# A nanobody interface on glutathione-specific gamma-glutamylcyclotransferase

The target is glutathione-specific gamma-glutamylcyclotransferase, an enzyme that degrades glutathione. Its site comprises a helical face, neighbouring loops and several strand residues.

Target sequence: MYPGEGTPKATWIFGYGSLVWRPDFEFAERRAGFLRDRARRFWQGSTDHRGVPGRPGRVVTLVPEAGALCFGTAYRLSEANRESVLVGLDYRERGGFTRERVPVYFCEEGRATGESVSAVLYVATEANSNYLGPATLENMARQISQSRGPSGPNVEYVIRLAEALREMGAEDDQVFALEARLHALD

Starting nanobody: QVKLQESGGGLVQPGGSLRLSCASSVPLIIFTKMGWYRQAPGKQRELVAGITSVGRTKYADSVKGRFTISRDDAKNTVFLQMNSLTTEDTAVYYCNARLLGIYESEDYWGQGTQVTVSS

Both chains are numbered sequentially, without an antibody numbering scheme. The nanobody's CDR1 lies along the target helix bearing S84 and Y91, CDR2 meets target E26, A80, N81 and S84, and CDR3 reaches from target D24 towards H49 and F97. However plausible, all structures and binding effects here are computed, not measured. The starting design is the first running best.

## Contacts across the three binding loops

The first variant makes the swap E106→D in CDR3, where the glutamate forms a salt bridge with target R92. Its ranking is essentially unchanged, and the swap is not kept. The shorter aspartate retains the bridge and adds a hydrogen bond to target H49, so either acid seems to fit.

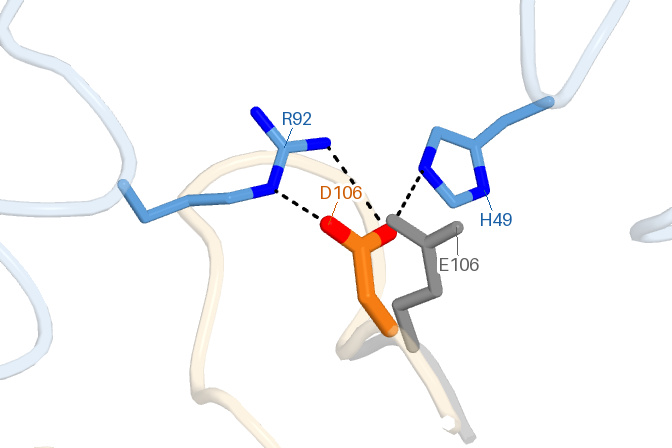
E106→D beside target H49 and R92, with the old side chain gray, the new one orange and target residues blue. Only one of the repeated predictions is pictured each time, with dashes for its possible hydrogen bonds; the text goes by what most predictions agree on, which may be fewer bonds.

The next variant combines S53→Y, G101→R and E104→D. Binder S53 hydrogen-bonds to target S84, G101 grazes target L89 and R92, and E104 pairs with target R22. The variant ranks far worse, with no reliable pose. Bulk replacing the small serine or glycine may crowd the interface, but the effects cannot be separated.

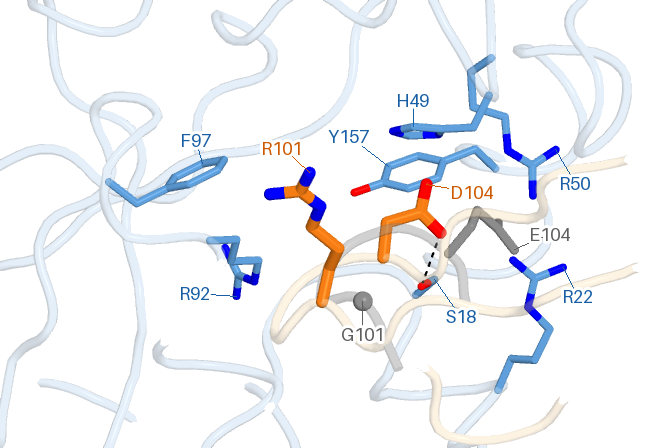
E104→D and G101→R among target S18, R22, H49 and R92.

I29→V, F31→K and V54→P alter CDR1 and CDR2. Binder I29 and F31 make backbone hydrogen bonds to target S84, while V54 rests against target A80 and N81. These swaps are expected to hurt greatly. The nanobody cannot be placed with confidence, perhaps because proline or a new charge disturbs the loops.

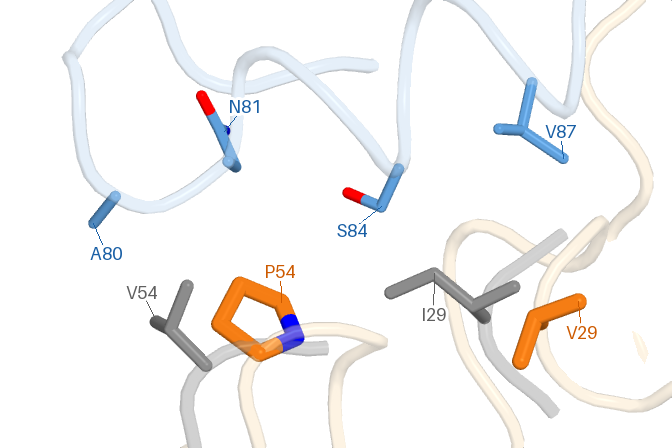
I29→V and V54→P near target A80, N81, S84 and V87.

I30→S and L100→M replace side chains that lie against target Y91 and against target D24, F25, V85 and L89, respectively. The modelled interface deteriorates sharply, leaving no dependable pose. Weaker nonpolar packing at either place is a possible cause.

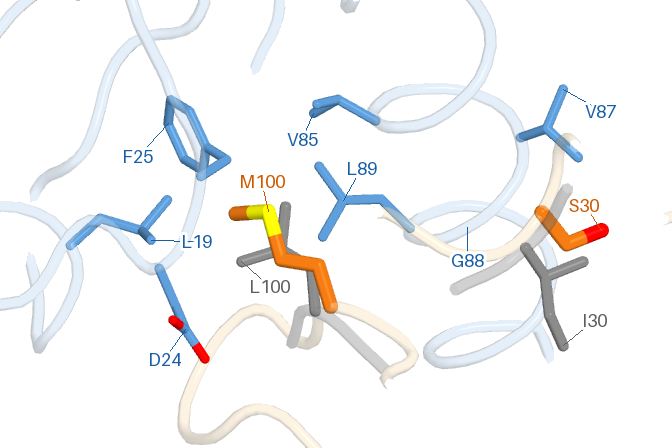
L100→M and I30→S with target D24, F25, V87 and L89.

F31→T, G101→Y and E104→Y revisit the binder residues beside target S84, L89 and R22, respectively. Together they are expected to reduce affinity severely. No convincing complex emerges, and the added aromatic rings may be too large for CDR3's surroundings.

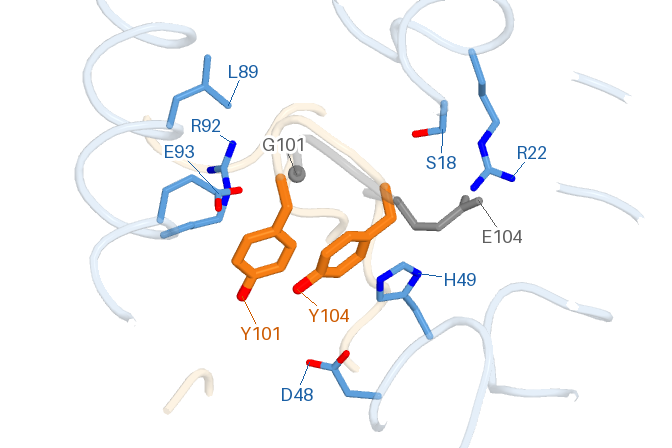
E104→Y and G101→Y near target R22, H49, L89 and R92.

S105→N changes only the CDR3 serine that hydrogen-bonds to target D24. This variant ranks far below the running best, and its placement is uncertain. Asparagine can also donate hydrogen bonds, so the serine's size and geometry probably matter.

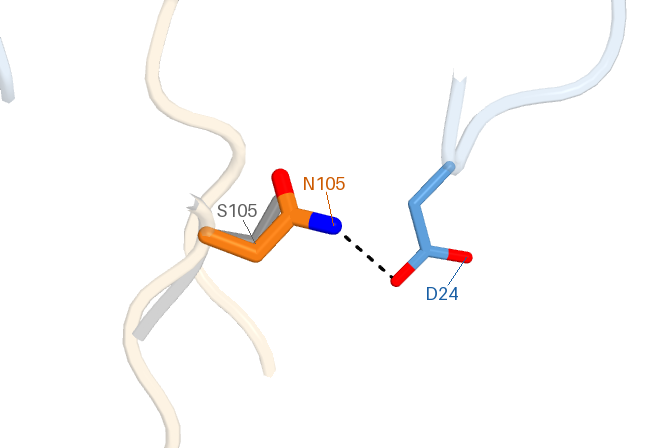
S105→N beside target D24.

## CDR3 between target D24 and H49

L100→S, Y103→G and E106→D remove the leucine beside target F25, remove the tyrosine lying against target V59 and F97, and shorten the acid paired with target R92. The variant ranks better and becomes the running best. Binder S100 hydrogen-bonds to target D24, G103 makes little contact, and D106 engages target H49 and R92 despite the like charge of target D48 nearby. Binder E104 gains hydrogen bonds to target S18 and S151. New polar contacts may offset the lost packing, though no single swap can be credited.

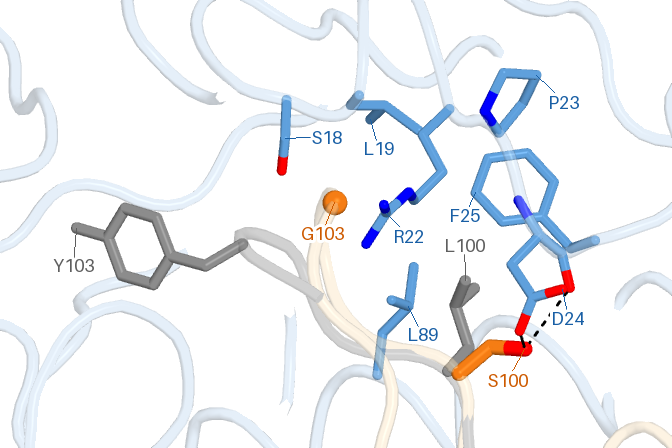
L100→S and Y103→G near target S18, L19, D24 and F25.

S100→A and D106→N then take away the hydroxyl bonded to target D24 and the charge paired with target R92. They are expected to hurt considerably. Binder A100 scarcely meets the target, and N106 keeps the bond to target H49 without the salt bridge. Binder I102 also loses its backbone bond to target E93. Any of these losses could contribute.

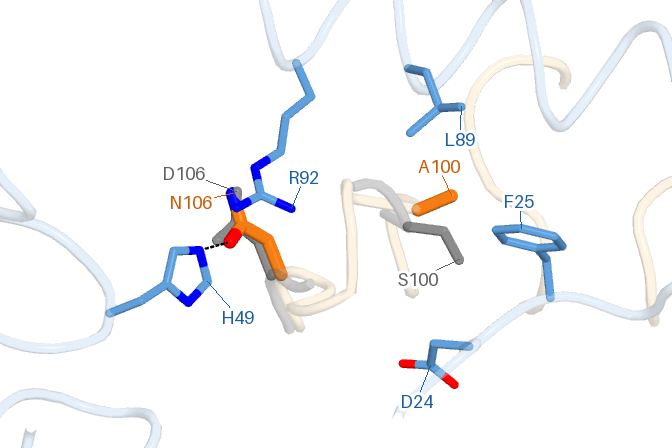
S100→A and D106→N with target D24, F25, H49 and R92.

E104→P replaces a glutamate that now pairs with target R22 and R50 and bonds through its backbone to target R92. The ranking is far worse, and no pose is trustworthy. Proline removes the charge, but it also restricts the backbone and lacks an amide hydrogen, which may disrupt the loop.

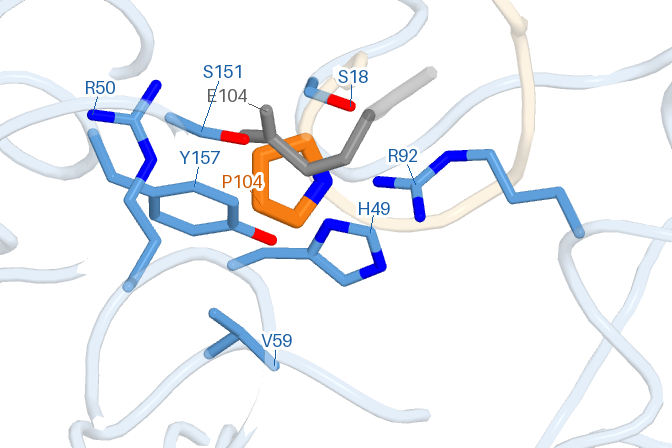
E104→P among target S18, H49, R50 and R92.

G103→Y and E104→G restore the tyrosine where glycine only brushes target S18 and L19, and remove the same well-connected glutamate. The modelled interface improves, and both swaps are carried forward. Binder Y103 packs against target Q44, H49, V59 and F97 and hydrogen-bonds to the backbone of target V60. G104 makes little contact, but its flexibility may help seat the ring. The glutamate's salt bridges appear dispensable here, suggesting that proline's cost lies in the backbone.

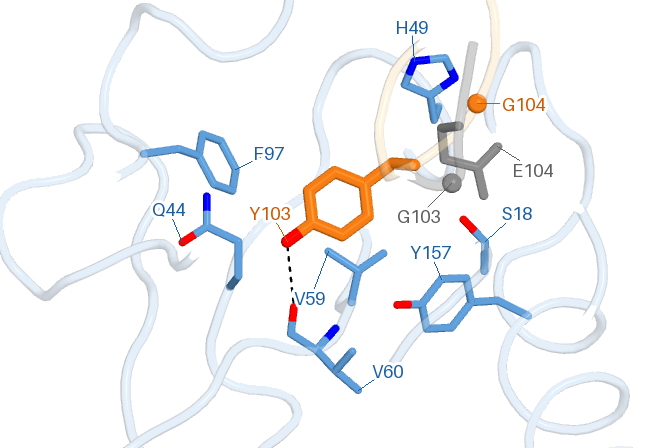
G103→Y and E104→G near target Q44, H49, V59, V60 and F97.

S100→L returns leucine to a position where serine now only skims target D24, F25 and L89. The swap is expected to enhance affinity and joins the running best. Leucine packs against those residues, and binder F31 regains its backbone bond to target S84. Filling this largely nonpolar patch probably explains the gain.

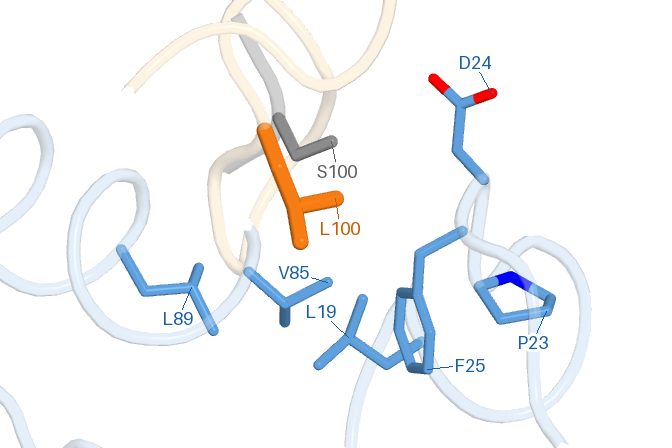
S100→L beside target D24, F25, V85 and L89.

## The CDR1 and CDR3 footprints

I29→P, Y103→K and G104→R affect the isoleucine at target S84, the ring against target V59 and F97, and the glycine whose backbone now bonds to target H49. The modelled interface deteriorates drastically, with no credible pose. Lost aromatic packing, positive charges near target R50 and a constrained CDR1 are all possible reasons.

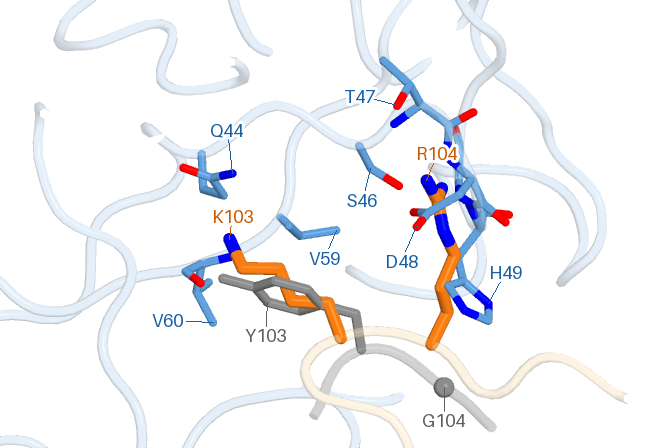
Y103→K and G104→R near target Q44, H49, R50 and V59, with the variant overlaid on the earlier design's pose.

D106→L exchanges the acid bonded to target H49 and R92 for a nonpolar side chain. It ranks worse. Leucine still touches both residues, but the hydrogen bond and salt bridge disappear, as does the bond from binder G104 to target H49. Packing alone seems a poor substitute for charge pairing here.

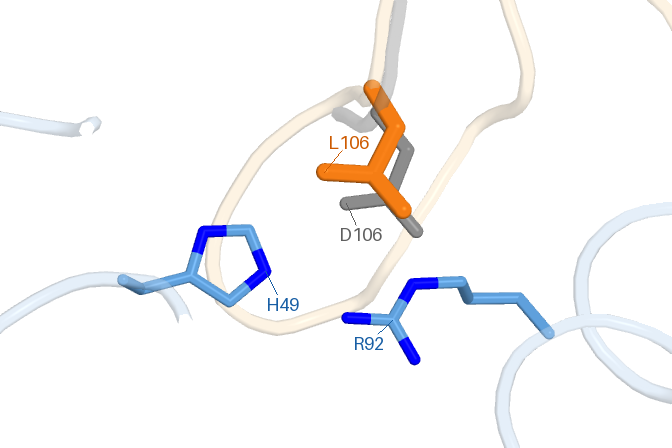
D106→L beside target H49 and R92.

V26→A and L100→G trim a CDR1 valine now marginally in contact with target Y91 and the leucine against target F25 and L89. The pair is expected to hurt. Binder A26 remains peripheral, G100 leaves the patch unfilled, and binder R98 loses its salt bridge to target D24. The leucine's removal is the likelier cause, although it is not tested alone here.

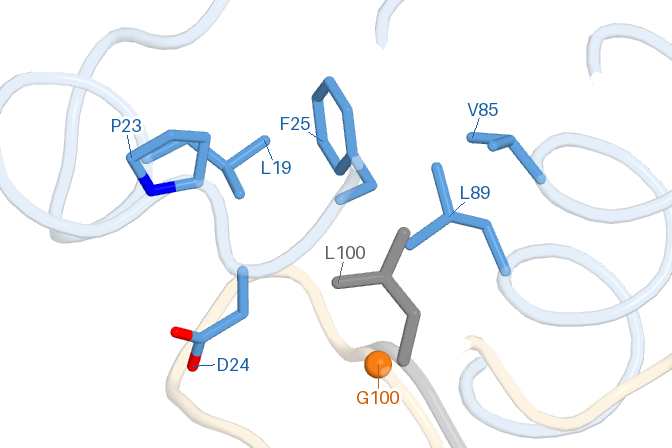
L100→G near target D24, F25, V85 and L89.

I29→G and I30→P replace the isoleucines resting on target S84 and Y91. This variant ranks far worse. Binder P30 still packs against target Y91 and adds V87, but G29 is nearly out of contact, and the backbone bonds from binder positions 29 and 31 to target S84 vanish. A reshaped CDR1 probably loses its hold on the helix.

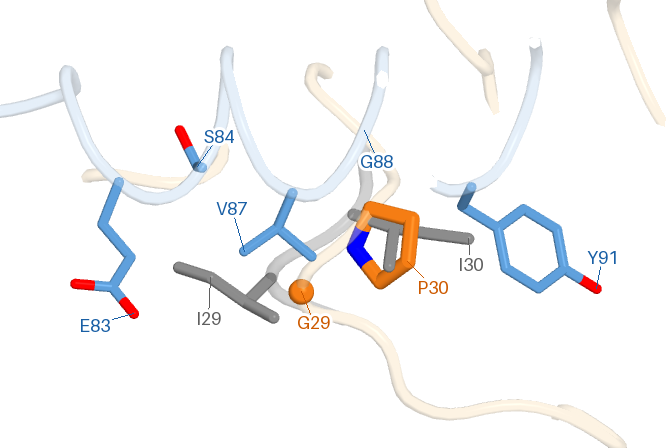
I30→P and I29→G along target S84, V87, G88 and Y91.

## What the target asks of a binder

The best design overall is the variant that restores L100: QVKLQESGGGLVQPGGSLRLSCASSVPLIIFTKMGWYRQAPGKQRELVAGITSVGRTKYADSVKGRFTISRDDAKNTVFLQMNSLTTEDTAVYYCNARLLGIYGSDDYWGQGTQVTVSS

It ranks far better than the start and has a confidently predicted interface, yet differs only by E104→G and E106→D. Since the aspartate alone changes little, the glycine probably matters more, though the two may cooperate.

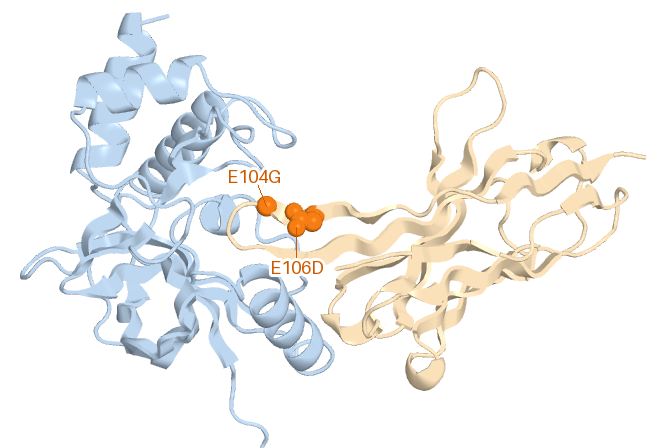
The final complex, with the target pale blue, the binder pale orange and side chains that differ from the start as orange spheres.

The predictions favor a CDR3 with leucine at 100 against target F25 and L89, tyrosine at 103 against target V59 and F97, and glycine at 104 beside target H49. They also favor serine at 105 for target D24 and an acid at 106 for target R92. Binder R98, L99 and I102 contribute contacts but are never varied. In CDR1, the favored designs retain I29, I30 and F31 along the helix, with backbone bonds to target S84.

The predictions discourage proline at 104, asparagine at 105 and loss of the charge at 106. Bulky residues at 101 and prolines in CDR1 or CDR2 also look unfavorable, although that evidence comes only from combined swaps.